# Design review: a minibinder against azurin

The target was azurin from Gammaproteobacteria: MKQMLKVAIALSFFAWGSLTQAACSFDLEVGDYLKFSAADMTVEKSCESITVNLKHTGQLPAKIMGHNWVLSKNADVQALATEGMSAGLVADYVPPGDARVVAFSEVIGGGESTSLTFSTASLTVGEGYTFFCSFPGHSYSMRGAFNVNS

The starting minibinder was: MEEIIEYAVENSGYKDPEEVRKAYRRAKKDGDPFILQKEAPDSKEGAVGISALTRIAFAPDDEEEEEYEEEYEEALR

Here is the predicted structure of the unmutated complex.
């Protein structure tokens, strides 16, 4: 009786925790290809903050097949990707201190993971946002719509 | 360089190394890295190659090319 009750409580906690995480936290996979595991993302502004967990399931090192997650307005993607190349891997291919960058993760390679958390305070409902990988040569293929709902 | 070009053509949508060389020269001439990516690769070999060419064309340092080729050899063996 005690063992069965404890097991039922533990299962309830797992179930509740899973449902809560799906609303404001996202798990993305990348690999030895120019793809994110998701084509687009939709967040609620009511989340107040968003967590993106990036996992590289490939084999190639960060210097060769590195990936990050960078968020900007649609109009800024090409300029940020191009200028990010000059910033170099030491800056995660993101121009340091650039106000056009809403959020970014570090560059990771095969077998690595990274996480970022950022506020929704700067996001505007109805504005067009894009997430992309800024590693040289990746941003044309590795991008998706980032939708902000109210 | 020639090994990187050959690697870039593998399943990349380019039909031969000279087509890659033409795209590379145009991307540098026009200052437009997206010319190299207009034919998206569907293999990791093609992805590595296009990525390497983009770094070489728009990276600030010649030493990066030589060091990259050493890492290419290690990573793909």
């Amino acid at each position: 009786m005690k063992q069965m009750l404890k097991v039922a409580i533990a299962l309830s906690f797992f179930a509740w925790g899973s449902l809560t995480q799906a609303a404001c936290s996202f798990d993305l996979e990348v690999g030895d290809y120019l793809k994110f595991s998701a084509a687009d993302m939709t967040v609620e502004k009511s989340c107040e903050s968003i967590t993106v967990n990036l996992k590289h399931t490939g084999q190639l090192p960060a210097k060769i097949m590195g990936h990050n997650w960078v968020l900007s307005k649609n109009a800024d993607v090409q300029a940020l990707a191009t200028e990010g190349m000059s910033a170099g891997l030491v800056a995660d291919y993101v121009p340091p201190g650039d106000a056009r960058v809403v959020a970014f993760s570090e560059v990771i390679g095969g077998g690595e993971s990274t996480s970022l958390t950022f506020s929704t305070a700067s996001l505007t409902v109805g504005e067009g946002y894009t997430f992309f990988c800024s590693f040289p040569g990746h941003s044309y293929s590795m991008r998706g719509a980032f939708n902000v709902n109210s | 360089m020639e090994e990187i070009i050959e690697y870039a053509v593998e399943n990349s949508g380019y039909k031969d190394p000279e087509e890659v060389r033409k795209a590379y020269r145009r991307a540098k001439k026009d200052g437009d890295p997206f010319i190299l990516q207009k034919e998206a690769p569907d293999s990791k070999e093609g992805a590595v190659g296009i990525s390497a060419l983009t770094r070489i064309a728009f990276a600030p340092d010649d030493e990066e090319e030589e060091e990259y080729e050493e890492e290419y050899e290690e990573a793909l063996r």

Every structure and effect on binding below was computed, so each is a plausible estimate rather than a measurement.

## Helices 3 and 4 and the target's Phe135–Tyr140 loop

The first mutant combined p.Phe34Tyr and p.Ser51Thr, and it outperformed the starting design in silico. In binder helix 3, Tyr34 still lay against target Gln78 and Tyr140, traded Ala81 for Ser139, and hydrogen-bonded to Ser139 and Arg143. In helix 4, Thr51 kept serine's hydrogen bond to target His138, lost the one to the Pro136 backbone, and packed against Phe135 and His138, as its extra methyl group would allow. Either substitution could have supplied the gain, and the pair became the current lead.

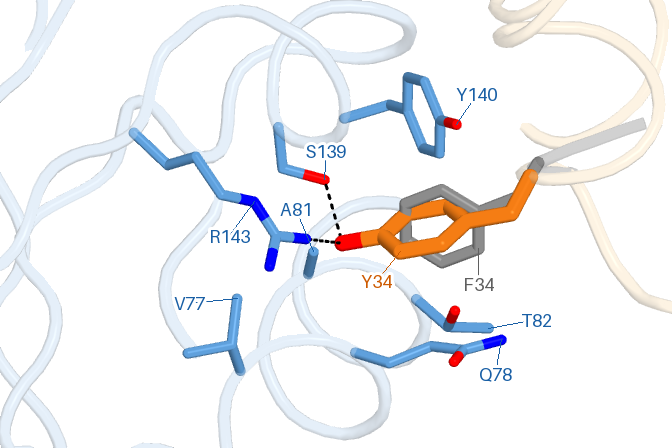
Binder p.Phe34Tyr near target Gln78, Ser139, Tyr140 and Arg143, with the old side chain gray, the new one orange and target residues blue. Dashes in these pictures mark polar contacts in a single prediction; the text counts only contacts that most of the models share.

Adding p.Lys38Gln and p.Lys44Glu gave a predicted loss. Binder Gln38 only grazed target Tyr140, where lysine had packed, while Glu44 kept lysine's contacts with target Asp32 and Tyr33. Placing one acid beside another may have cost something, but the two effects could not be separated. The lead was unchanged.

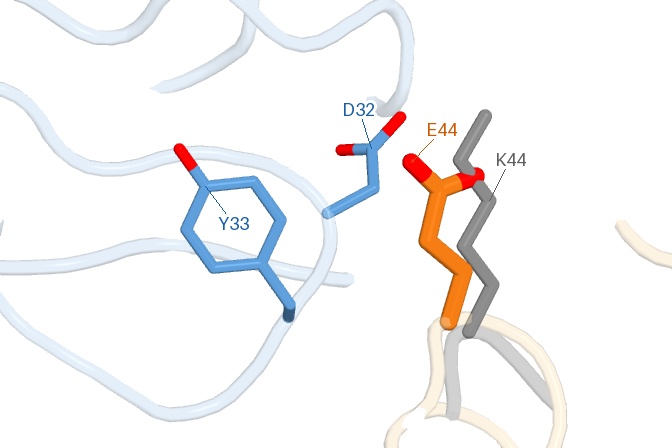
Binder p.Lys44Glu beside target Asp32 and Tyr33.

The set p.Gln37Glu, p.Lys44Glu, p.Arg55Met and p.Glu71Leu ranked better. Binder Glu37 retained the backbone hydrogen bond to target Tyr140 and added one to Gly137. Met55 covered target Phe135 as well as Pro136, a nonpolar patch plausibly better suited to methionine than arginine. In helix 5, Leu71 gave up a salt bridge to target Lys63 but still packed against Lys63 and Ile64. All four were carried forward, with no single one proven responsible, even though Glu44 sat near the like charge of target Asp32.

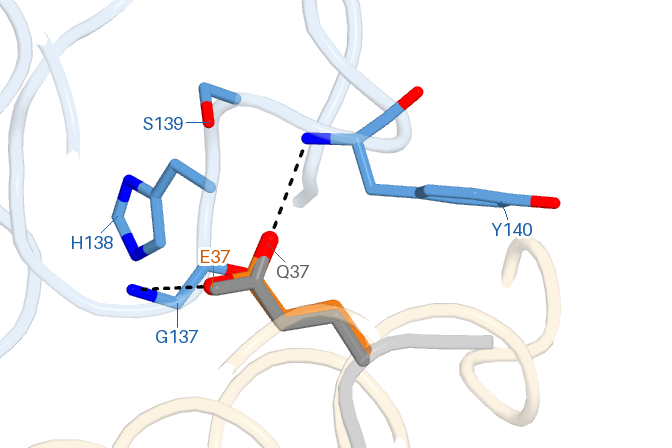
Binder p.Gln37Glu against the target loop from Gly137 to Tyr140.

## The edge near target Tyr33 and the loops flanking helix 3

With p.Glu44Tyr and p.Ala47Leu, the mutant ranked far worse and was dropped. Binder Tyr44 left target Asp32 and Tyr33 for Lys35. Ala47 had nestled against target Tyr33 and Leu34, whereas Leu47 merely brushed Leu34 and Ser141. New contacts formed elsewhere, but binder Tyr34 lost its bond to target Arg143, suggesting that the added bulk had shifted the binder.

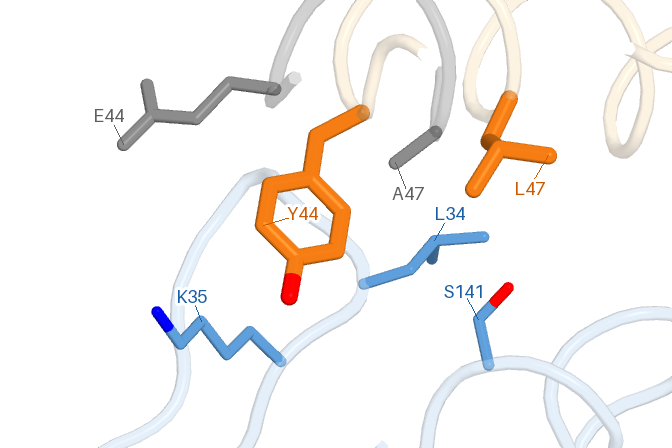
Binder p.Glu44Tyr and p.Ala47Leu near target Leu34, Lys35 and Ser141, with the old binder laid onto the new pose.

On its own, p.Gly31Asn left the ranking essentially unchanged. This binder loop position only skimmed target Thr82 with either residue, so there was probably little to gain or lose. Glycine stayed.

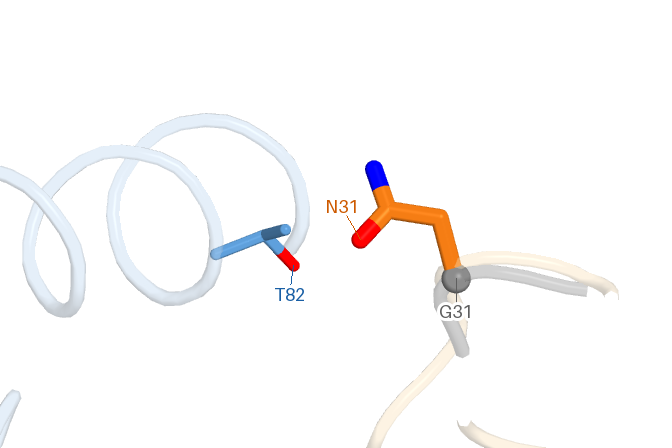
Binder p.Gly31Asn near target Thr82.

The pairing of p.Lys38Gln with p.Gly49Ala was expected to enhance affinity and became the current lead. This time binder Gln38 packed on target Tyr140 just as lysine had, and position 49 made no lasting contact before or after. Alanine favors a helix more than glycine does, so it may have steadied helix 4. Binder Pro41 also picked up target Leu34, while Glu44 lost target Tyr33.

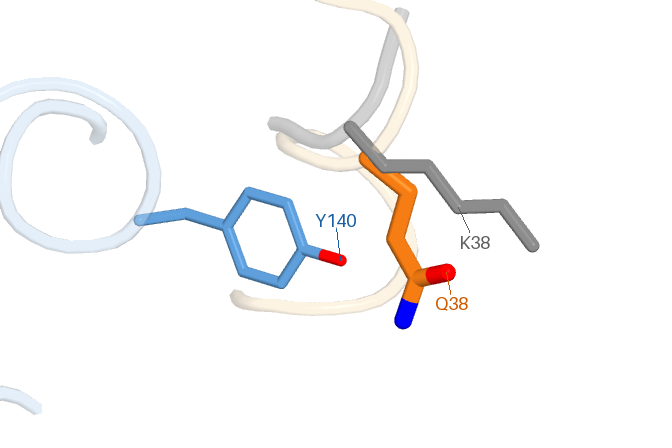
Binder p.Lys38Gln beside target Tyr140.

Next, p.Asp42Lys made no appreciable difference in silico and was not kept. The binder's loop aspartate had no stable partner, and lysine scarcely reached target Tyr33, which suggested that charge mattered little here.

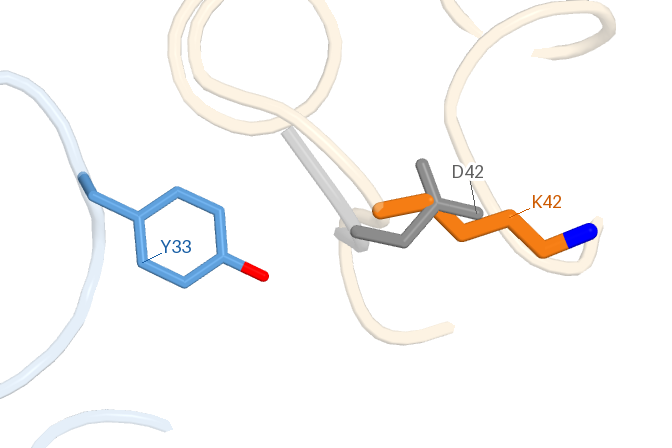
Binder p.Asp42Lys near target Tyr33.

## The aromatic at position 34 and the helix 4 face

The reversion p.Tyr34Phe ranked about level with the current lead, which kept its tyrosine. Binder Phe34 lost the hydrogen bonds to target Ser139 and Arg143 but packed against Gln78, Ala81, Ser139 and Tyr140. The hydroxyl therefore seemed dispensable, hinting that the earlier gain owed more to Thr51, although the background had since changed.

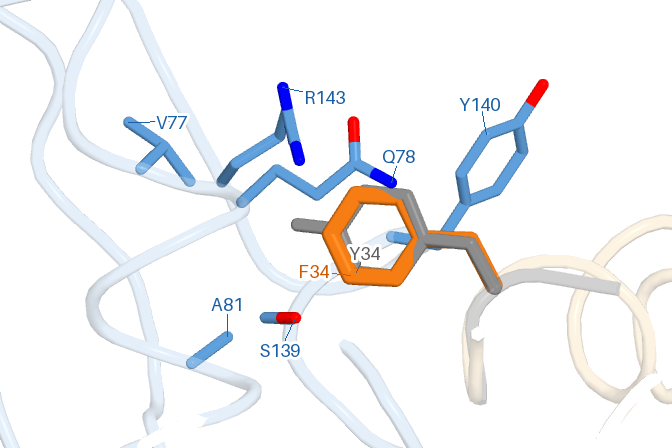
Binder p.Tyr34Phe among target Gln78, Ala81, Ser139, Tyr140 and Arg143.

Replacing two prolines, through p.Pro33Val and p.Pro41Val, was expected to reduce affinity. Binder Val33 preserved the contacts with target Thr82 and Met85, but Val41 no longer reached target Leu34, and binder Tyr34 lost its bond to target Ser139. Proline's rigidity may have helped hold helix 3 and the following loop in place. Both prolines were retained.

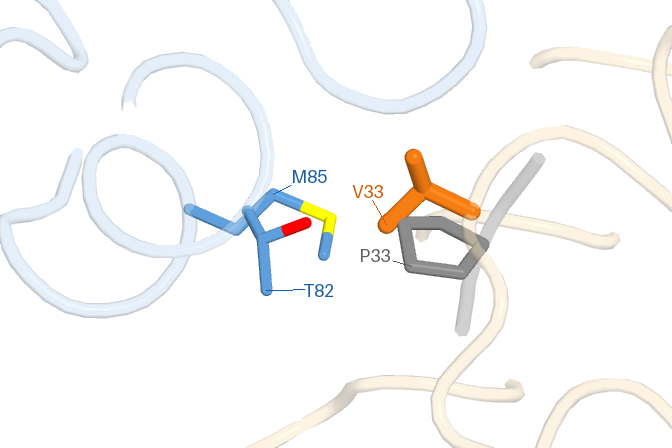
Binder p.Pro33Val against target Thr82 and Met85.

A large predicted loss followed p.Val48Pro and p.Leu71Phe, and neither was adopted. Binder Pro48 touched target Leu60 in addition to Met65, but proline lacks the amide hydrogen a helix needs and may have distorted helix 4. Phe71 held target Lys63 but lost Ile64. Binder Tyr34 also came away from target Gln78 and Arg143, so the disturbance extended beyond the substituted sites.

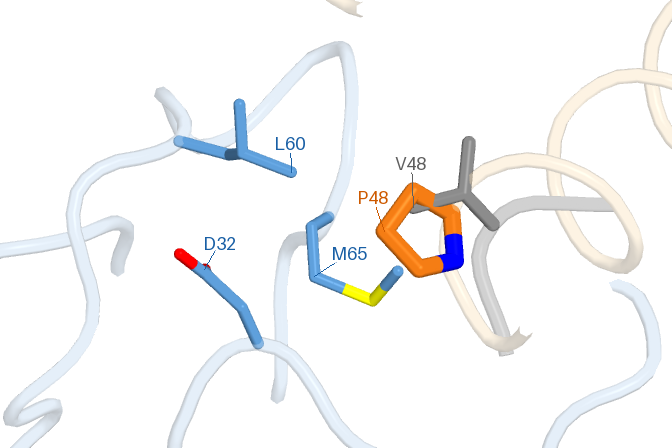
Binder p.Val48Pro near target Asp32, Leu60 and Met65.

The mutant carrying p.Tyr34Phe and p.Met55Ala underperformed in silico and was set aside. Binder Phe34 kept only target Gln78 and Tyr140. Ala55 hardly reached target Pro136 and left Phe135, both of which methionine had covered. Because p.Tyr34Phe alone had been neutral, shortening Met55 was the likely cause.

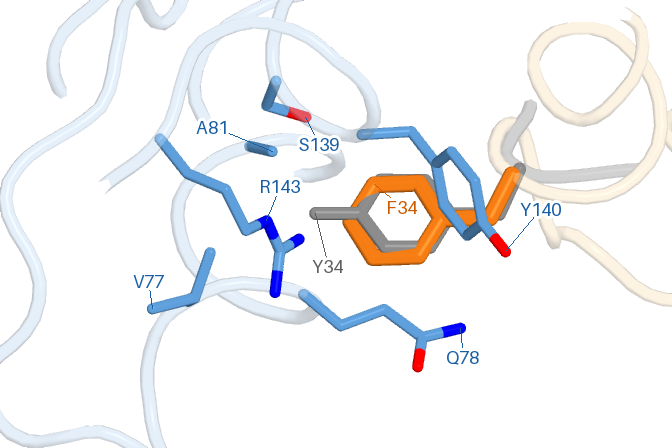
Binder p.Tyr34Phe near target Gln78, Ser139, Tyr140 and Arg143.

Together, p.Tyr34Phe, p.Pro41Lys, p.Ile50Val and p.Leu71Val ranked worse, leaving the lead in place. Binder Phe34 again lacked tyrosine's hydrogen bonds, and Val50 grazed target Gly137 as isoleucine had. Lys41 lost target Leu34, while the shorter Val71 kept target Ile64 but not Lys63. Those last two losses were plausible causes, though neither was isolated.

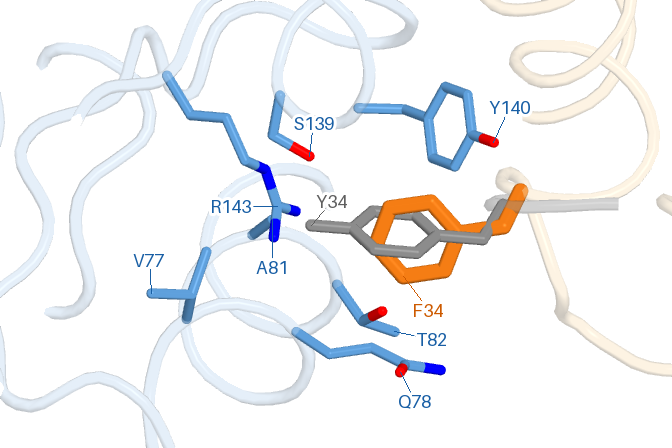
Binder p.Tyr34Phe beside target Gln78, Ala81, Thr82 and Tyr140.

## Positions 37, 50 and 51 around target Gly137

Introducing p.Glu37Thr and p.Thr51Ser produced a predicted loss, so both were discarded. Binder Thr37 still touched target Gly137 but lost Tyr140 and glutamate's backbone hydrogen bonds, presumably for lack of reach. Ser51 kept the bond to target His138 without threonine's packing on Phe135 and His138.

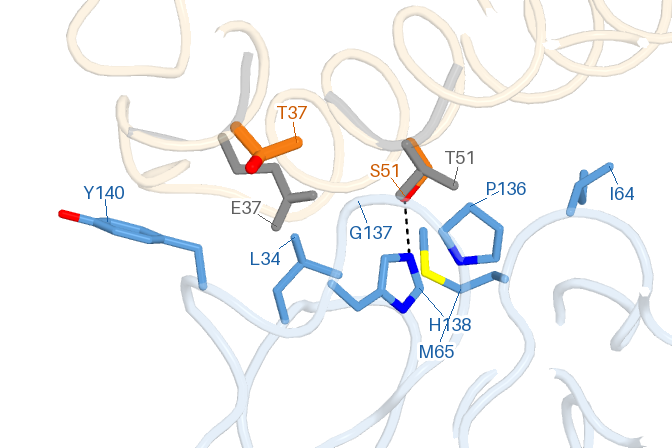
Binder p.Thr51Ser and p.Glu37Thr near target Pro136, Gly137, His138 and Tyr140.

The combination of p.Glu37Asp, p.Gln38Glu, p.Glu44Ile and p.Ala47Lys underperformed severely in silico and went no further. The complex could not be modelled reliably, so the new contacts were unknown. Binder Asp37 may have been too short to reach the backbone of target Gly137 and Tyr140, or Lys47 too large for alanine's place against target Tyr33 and Leu34. Removing Gln38 from target Tyr140 and Glu44 from target Asp32 could also have contributed.

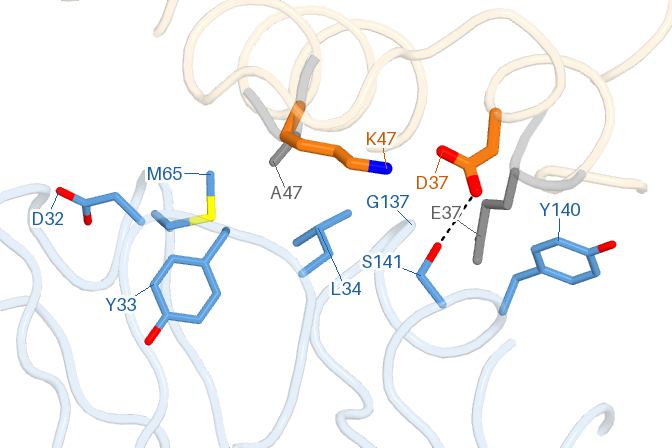
Binder p.Glu37Asp and p.Ala47Lys with target Tyr33, Leu34, Gly137 and Tyr140.

The single substitution p.Ile50Leu ranked better and became the current lead. The contacts did not explain this: binder Ile50 had only brushed target Gly137, and Leu50 had no persistent partner. Binder Tyr34 even lost its packing on target Ser139, and Glu37 its bond to target Gly137. Leucine generally suits helices better than isoleucine, so the benefit may have arisen within the binder.

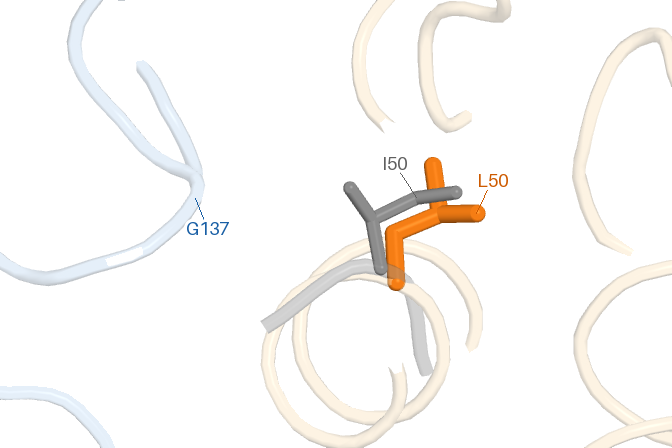
Binder p.Ile50Leu near target Gly137.

Combining p.Gln38His with p.Thr51Ala was expected to reduce affinity sharply, and the lead stood. Binder His38 drifted off target Tyr140. Ala51, having no hydroxyl, lost the bond to target His138 and touched Gly137 instead of Phe135 and His138. Binder Pro33 and Pro41 also lost their respective contacts with target Thr82 and Tyr33. The result fitted an anchoring role for Thr51, though His38 may have shared the blame.

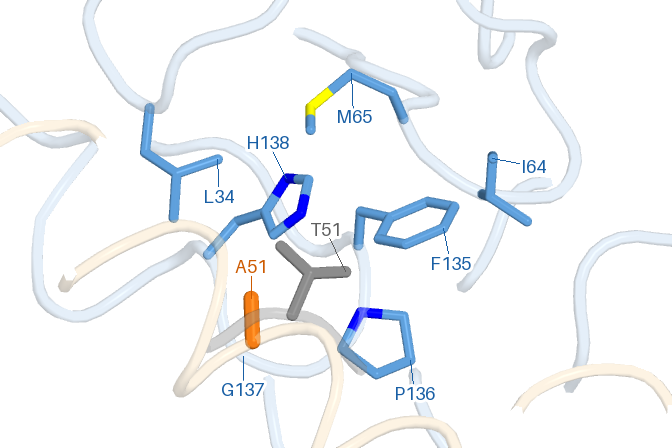
Binder p.Thr51Ala near target Phe135, Pro136, Gly137 and His138.

## Helix 3 and the target's Ile64 patch

The mutant with p.Gly31Asn, p.Tyr34Glu, p.Gln38Lys and p.Glu39Gln ranked worse and was not pursued. Binder loop positions 31 and 39 stayed clear of the target, and Lys38 packed on target Tyr140 as glutamine had. Glu34 kept Tyr140 but lost target Gln78 and the bonds to Ser139 and Arg143. Since phenylalanine had been tolerated, the missing ring was the likeliest explanation.

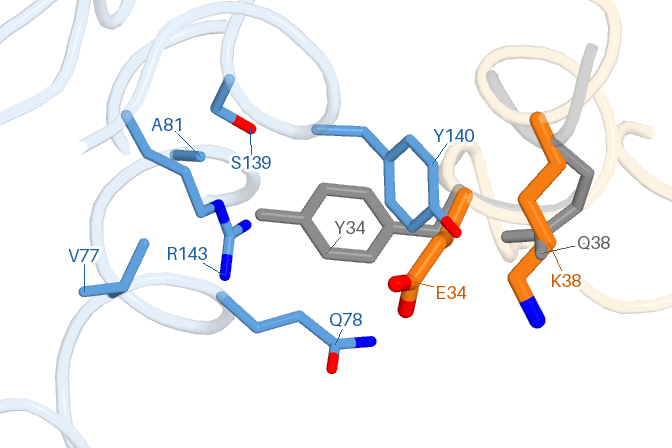
Binder p.Tyr34Glu and p.Gln38Lys near target Gln78, Ser139, Tyr140 and Arg143.

For p.Thr54Lys with p.Tyr72Trp, the predicted loss was large, and no dependable binding pose emerged. Binder Thr54 had rested on target Pro136 and Gly137, where a long charged chain might not fit. Tyr72 had packed on target Ile64 and hydrogen-bonded to its backbone, an arrangement the bulkier tryptophan might not reproduce. Neither substitution was kept.

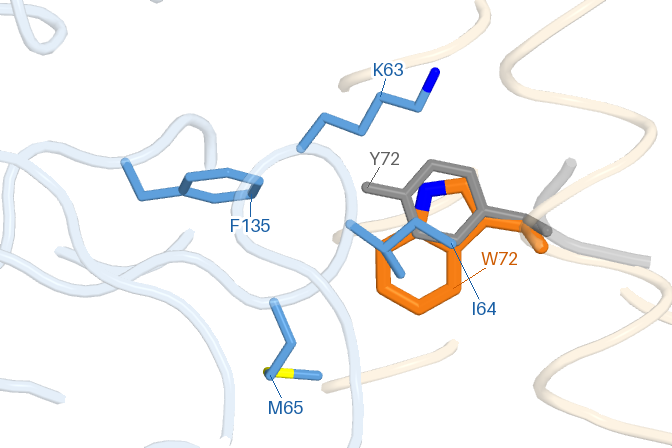
Binder p.Tyr72Trp near target Lys63, Ile64, Met65 and Phe135.

## The interface as a whole

The best design was the lead that gained Leu50, and it ranked far better than the start, with a confidently predicted interface. It carried p.Phe34Tyr, p.Gln37Glu, p.Lys38Gln, p.Lys44Glu, p.Gly49Ala, p.Ile50Leu, p.Ser51Thr, p.Arg55Met and p.Glu71Leu.

Its sequence was: MEEIIEYAVENSGYKDPEEVRKAYRRAKKDGDPYILEQEAPDSEEGAVALTALTMIAFAPDDEEEEEYEELYEEALR

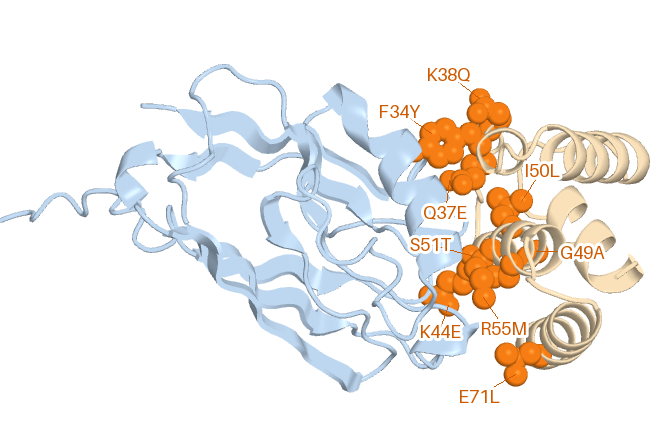
The final complex, with azurin pale blue, the binder pale orange and side chains that differ from the start as orange spheres.

The predictions favored a binder that closely covered azurin's Phe135–Tyr140 loop. That meant an aromatic ring at binder position 34, a polar side chain at 37 long enough to reach the target Tyr140 backbone, threonine at 51 for target His138 and Phe135, and a long nonpolar residue at 55 over target Phe135 and Pro136.

Around that core, they favored the binder's Pro33 and Phe58 on target Met85, Pro41 and a small Ala47 on target Tyr33 and Leu34, and Leu71 and Tyr72 on target Ile64, though these were never varied singly. Helix-friendly residues at 49 and 50 seemed helpful without direct contact, while the substitutions at 31 and 42 mattered little. The changes to avoid, all inferred from combined mutants, were bulk at 47 or 54, proline at 48, shorter side chains at 37, 51 or 55, and loss of the ring at 34.